# Substitutions in a minibinder against YtxJ

A proline at the start of a helix, just after a serine-leucine-threonine-cysteine loop, marked the binding site on YtxJ, a bacillithiol system redox-active protein from Bacillales. Its partner was a 93-residue helical minibinder. All complexes described here were modeled and all outcomes predicted from them, with nothing measured.

Target sequence: MSIQLLKTKEEFTKVLNNEPIFFLLKHSLTCPISATAESEYEQFSQHSEVPCYELFVQDARDLSNQVASDYDVRHQSPQAILFKDQQVAWHDSHGAVTKQRLIKAVE

Starting binder: GIVLLSEEEMIEVMGRYFGVSRKPFYKSILEIAQYAAGKSEAEIEAILEERRRELRENQKGPIPQELFDRLVASMAARTREVIPEVEEELRRQ

Backbone model:
Amino acid sequence: MSIQLLKTKEEFTKVLNNEPIFFLLKHSLTCPISATAESEYEQFSQHSEVPCYELFVQDARDLSNQVASDYDVRHQSPQAILFKDQQVAWHDSHGAVTKQRLIKAVE
Amino acid sequence: GIVLLSEEEMIEVMGRYFGVSRKPFYKSILEIAQYAAGKSEAEIEAILEERRRELRENQKGPIPQELFDRLVASMAARTREVIPEVEEELRRQ
Repeated sequence: MSIQLLKTKEEFTKVLNNEPIFFLLKHSLTCPISATAESEYEQFSQHSEVPCYELFVQDARDLSNQVASDYDVRHQSPQAILFKDQQVAWHDSHGAVTKQRLIKAVE
Repeated sequence: GIVLLSEEEMIEVMGRYFGVSRKPFYKSILEIAQYAAGKSEAEIEAILEERRRELRENQKGPIPQELFDRLVASMAARTREVIPEVEEELRRQ
């Protein structure tokens, strides 16, 4: 399943309302470590039954800030967040965003 | 000025101190150049400074300050080489 891009709060709210479980990856276009996490996320998404979403911080700064504020999760980049039943169930960032940790987060 | 790193040296330093291998390195340079395309010089400087700050915050272990400064300058020079290539490609679309 391909990773779906989110740009706006309205798009994110729609996902919250329609998906009982999903991942969101925060990717910074100015952060080379984000490119590494993106590769891990892509590998995970190819075999995942959990929908995978992504935002680019530079293109979705308001959404990125609101996710941090609404869910009290300090912004980091790269950062993967698992949402379950409209709440944050798990998050991790930087070098911890690996295929193995994403698999474990949904188990 | 600063003595720039070669491309292979940049990749080695990025791997050793930031855990970024060759493919993600090239992808990152292209991504920042695409983001910077069409922007003013002041905006480009701000984008490159944002990258410098993010690298500092995400290092895996201590990096000598002189090597960090050379890395940042070298990546900036490489990025600035790619920006006009991206801008020309966008004009053809």

Target Pro32 was surrounded by binder Met14, Val20, Ser28, Arg51 and Leu55, while the binder's second and third helices met the neighboring loop. Each variant was compared with the reference, the best design up to that point, beginning with the starting binder. All substitutions were in the binder.

## Met14→Trp

Met14→Trp was strongly disfavored by the calculation. The methionine, in the first helix, had rested against target Pro32, whereas the variant could not be placed reliably on the target. A rigid indole was probably too bulky for a space that suited a flexible chain.

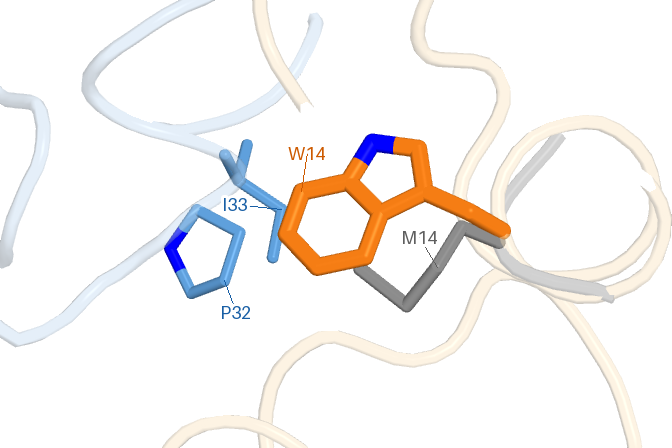
Met14→Trp overlaid on the reference pose, with the old side chain gray, the new one orange, and target Pro32 and Ile33 blue. Only one of the repeated predictions is pictured each time, with dashes for its possible hydrogen bonds; a bond that most other predictions lack is treated as absent in the text.

## Glu54→Ile

Glu54→Ile brought a large predicted loss. From the third helix, the glutamate had hydrogen-bonded to target Ser28, Thr30 and the Cys31 backbone while packing against Thr30 and Cys31. An isoleucine side chain cannot form such bonds, which may explain why no dependable complex emerged.

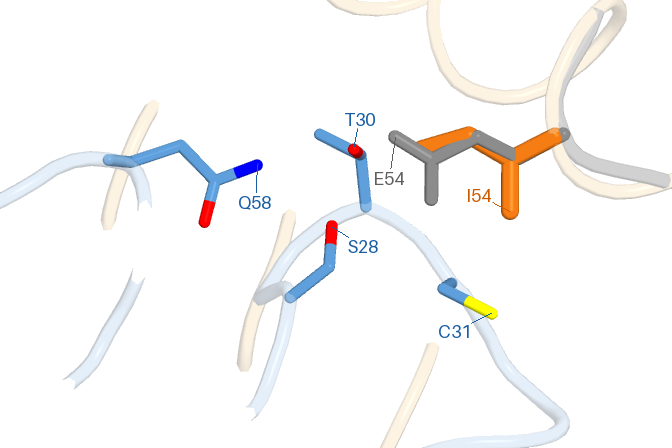
Glu54→Ile overlaid on the reference pose, with target Ser28, Thr30, Cys31 and Gln58.

## Glu54→Asn

The Glu54→Asn variant ranked lower than the reference, and its position on the target was uncertain. Asparagine can form hydrogen bonds, but it is neutral and shorter than glutamate. Polarity alone apparently did not satisfy the target loop.

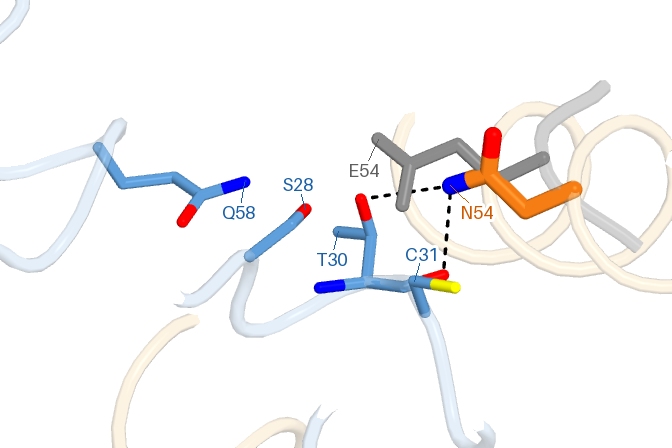
Glu54→Asn with target Ser28, Thr30, Cys31 and Gln58.

## Glu31→Thr

Glu31→Thr underperformed in silico. This second-helix glutamate had formed a hydrogen bond with target His27 and lain against target Leu29. The variant gave no trustworthy arrangement to inspect, but threonine was plausibly too short to reach the histidine.

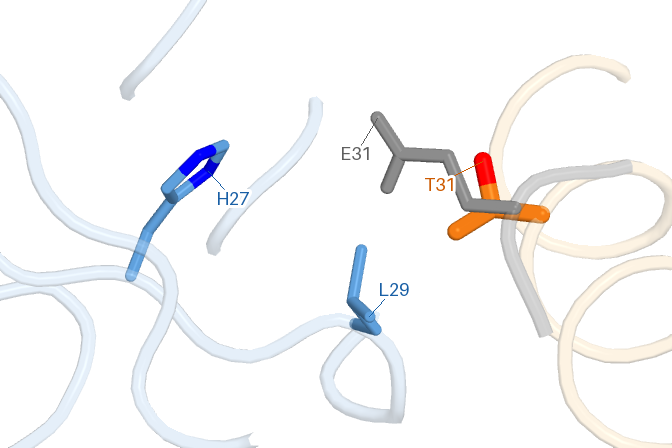
Glu31→Thr with target His27 and Leu29.

## Lys27→Ala

With Lys27→Ala, the design ranked far lower. The lysine, in the second helix, had only grazed target Ala35, Glu38 and Glu42, yet without it the binding mode became unclear. Attraction to the target glutamates, which needs no tight packing, may have mattered more than the light contact suggested.

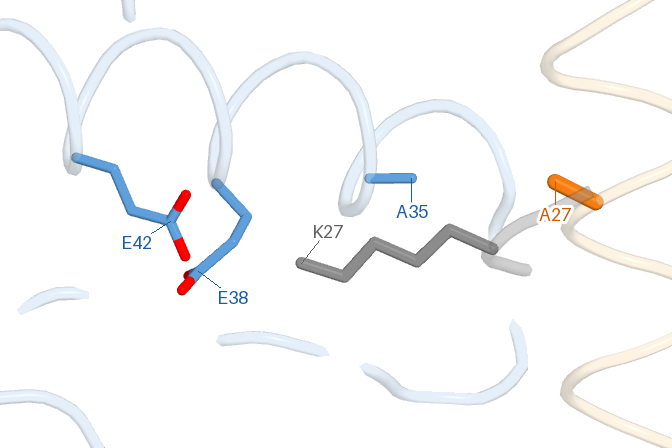
Lys27→Ala with target Ala35, Glu38 and Glu42.

## Glu31→Ile

The calculation disfavored Glu31→Ile and found no convincing placement for it. Isoleucine could in principle pack against target Leu29, but could not replace the hydrogen bond to target His27. Like threonine, it is also β-branched and less suited to a helix than glutamate, so either property could have contributed.

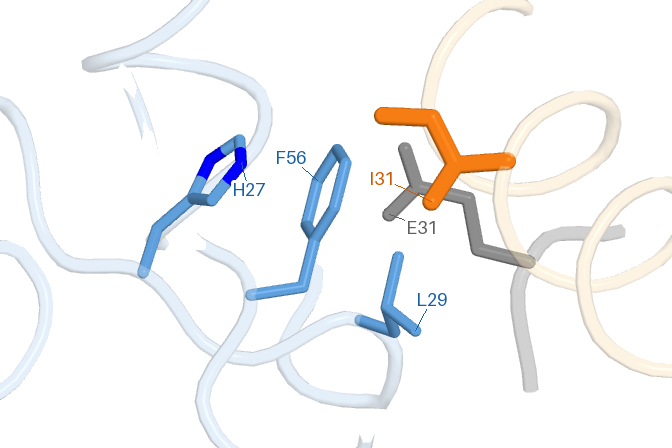
Glu31→Ile with target His27, Leu29 and Phe56.

## Ile47→Thr

Ile47→Thr gave a predicted loss. The isoleucine, in the third helix, had made only marginal contact with target Thr30, and the variant's complex was poorly defined. So light a contact did not readily account for the result.

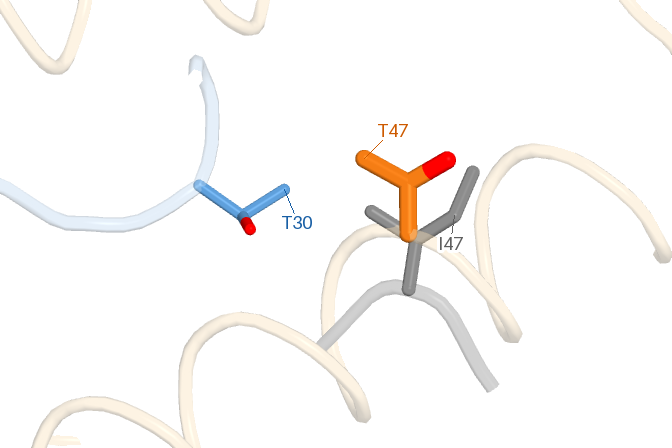
Ile47→Thr with target Thr30.

## Ile32→Val

Ile32→Val ranked about level with the reference and was not kept. The second-helix isoleucine had packed against target Thr30, while valine merely brushed target Leu29 and Thr30. Close packing here seemed dispensable, at least when the side chain stayed branched and nonpolar.

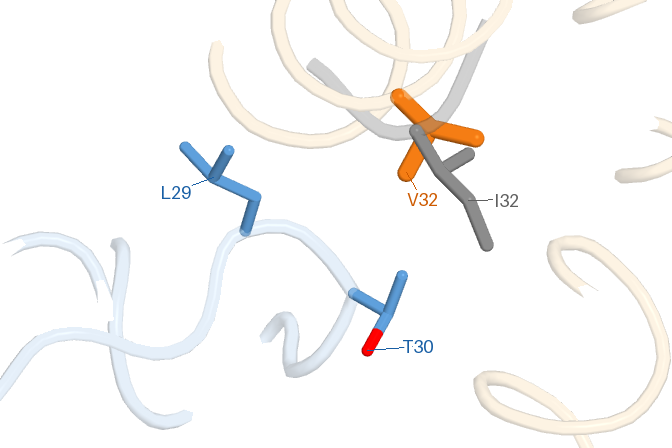
Ile32→Val with target Leu29 and Thr30.

## Glu54→Gln

Glu54→Gln underperformed by a wide margin in silico. No reliable complex replaced the one in which glutamate had bonded to target Ser28, Thr30 and Cys31. Glutamine has about the same reach but no charge. Together with isoleucine and asparagine, it suggested that the loop's hydrogen-bond donors called for a carboxylate.

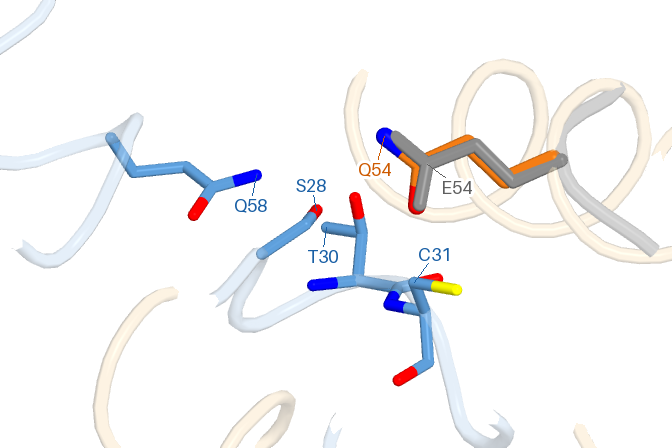
Glu54→Gln overlaid on the reference pose, with target Ser28, Thr30, Cys31 and Gln58.

## Ile29→Thr

Ile29→Thr produced a large predicted gain, and this variant became the reference. Neither side chain at this second-helix position touched the target consistently, although binder Asn58 acquired a hydrogen bond to the backbone of target Ser77. The smaller, more polar residue may have acted indirectly, by altering how the helices sat together.

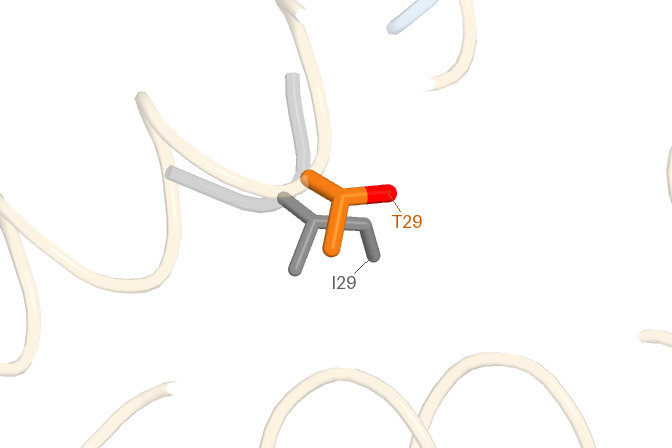
Ile29→Thr, with no target residue near enough to be drawn.

## Gly61→Lys

Gly61→Lys ranked far below the new reference. The glycine lay in a loop and had no persistent target contact, yet the variant lacked a well-defined binding mode. Glycine allows backbone angles that are costly for other residues, and the loop may have depended on that freedom.

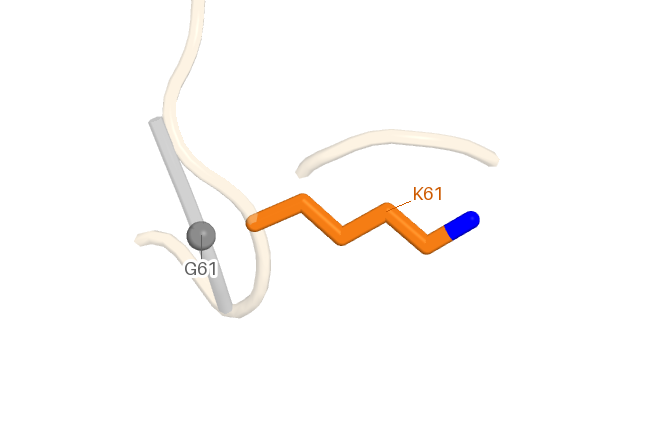
Gly61→Lys overlaid on the reference pose, with no target residue close enough to show.

## Arg51→Lys

A large predicted loss followed Arg51→Lys. The third-helix arginine had lain against target Thr30 and Pro32, while the lysine variant could not be positioned with confidence. Because the positive charge was preserved, arginine's longer reach or flat guanidinium group was the likelier requirement.

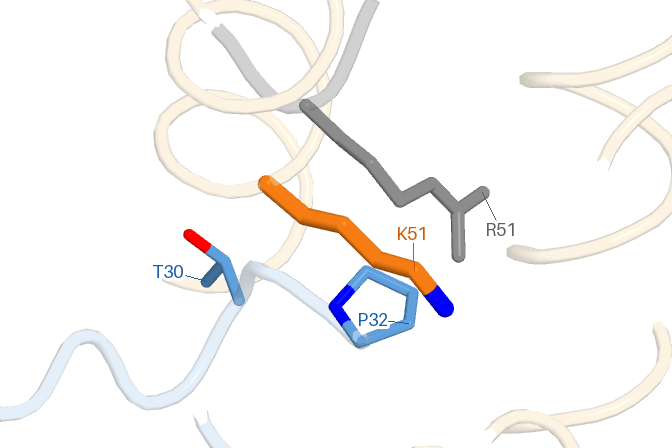
Arg51→Lys with target Thr30 and Pro32.

## Leu90→Arg

Leu90→Arg far outperformed the reference in silico and was carried forward alongside Ile29→Thr. Position 90, in the fourth helix, had no regular contact with the target before or after, but the interface shifted. Binder Lys27 gained a salt bridge to target Glu38, and binder Glu31 came close to that same negative charge. Binder Glu50 stopped packing against target Thr30, and binder Glu54 lost its hydrogen bond to the target Cys31 backbone. The salt bridge may have helped, though the contacts did not reveal how the substitution brought it about.

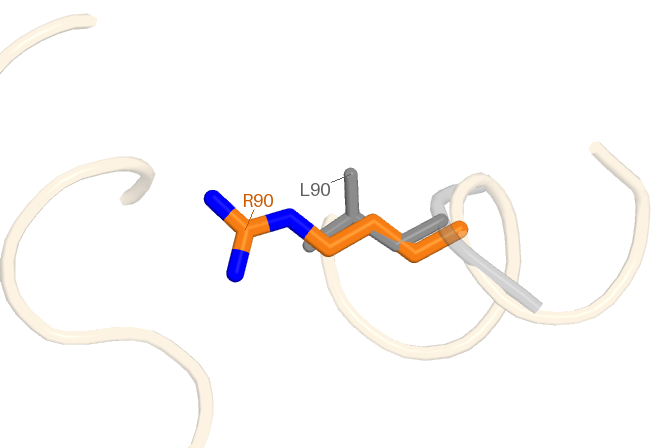
Leu90→Arg, with no target residue near enough to be drawn.

## Lys27→Asn

The calculation heavily disfavored Lys27→Asn. The salt bridge to target Glu38 disappeared, and asparagine found no lasting partner on the target. Binder Phe18 also lost its packing against target Ile33, and binder Asn58 its bond to target Ser77.

In exchange, binder Glu31 left the vicinity of target Glu38 and packed against target His27 and Leu29, while binder Glu50 returned to target Thr30. These changes evidently did not compensate. As with alanine, the result pointed to a need for lysine's positive charge and reach.

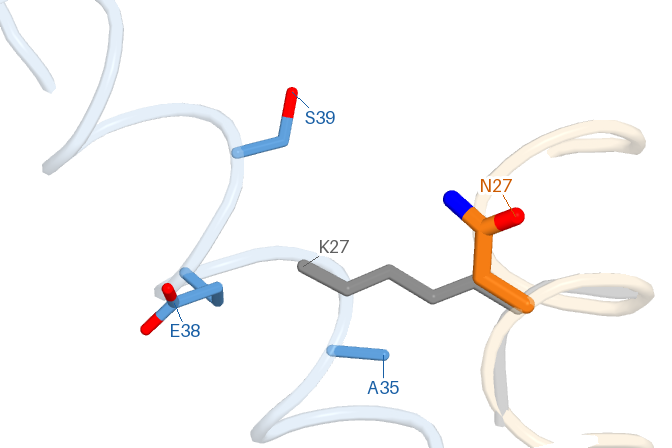
Lys27→Asn with target Ala35, Glu38 and Ser39.

## Ile47→Ala

Ile47→Ala ranked lower than the reference. Alanine skimmed target Thr30 much as isoleucine had, and binder Glu31 no longer sat near the like charge of target Glu38. Neither observation explained a loss, so the larger side chain may have served the binder's own packing.

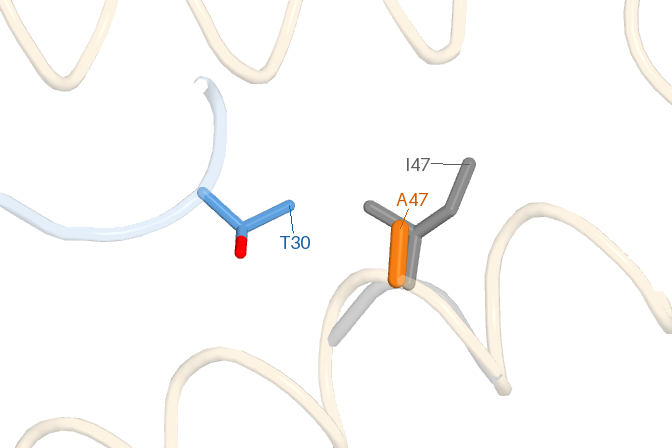
Ile47→Ala with target Thr30.

## Ile47→Thr in the Ile29→Thr/Leu90→Arg background

In this background, Ile47→Thr caused a large predicted loss. Contact with target Thr30 stayed faint at position 47, but binder Tyr35 ceased to pack against that residue. All the variants at position 47 were consistent with isoleucine supporting nearby interface residues in a way that smaller side chains could not.

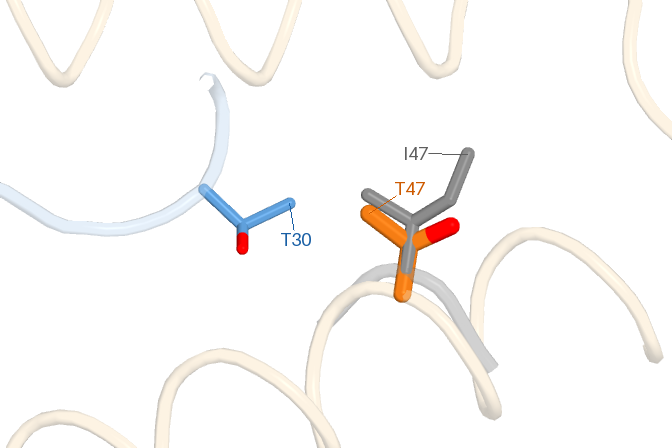
Ile47→Thr beside target Thr30.

## What the target wanted from a binder

The best design overall was Ile29→Thr/Leu90→Arg, which ranked far higher than the starting binder and had a confidently modeled interface.

Final binder: GIVLLSEEEMIEVMGRYFGVSRKPFYKSTLEIAQYAAGKSEAEIEAILEERRRELRENQKGPIPQELFDRLVASMAARTREVIPEVEEERRRQ

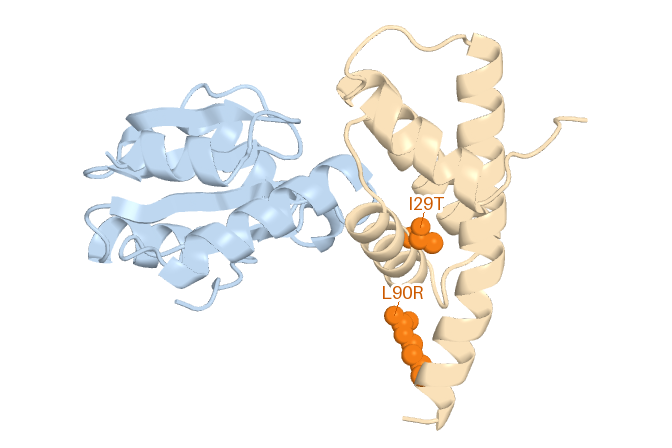
The whole final complex, with the target pale blue, the binder pale orange, and the side chains from Ile29→Thr/Leu90→Arg as orange spheres.

The predictions favored a close, largely nonpolar fit around target Pro32 and Ile33, supplied by binder Met14, Phe18, Val20 and Leu55 together with Ser28 and Arg51. At the target loop, they favored a carboxylate at binder position 54, bonded to target Ser28 and Thr30. On the second helix, they preferred glutamate at 31 for target His27 and lysine at 27 for target Glu38, while position 32 accepted isoleucine or valine. Binder Pro24, Tyr35, Glu50 and Asn58 completed the modeled interface but were never varied.

Among binder positions with little or no target contact, the calculation favored Thr29, Ile47, Gly61 and Arg90. It argued against tryptophan's bulk at 14, lysine in place of Arg51, smaller side chains at 47, and neutral replacements at 27, 31 or 54.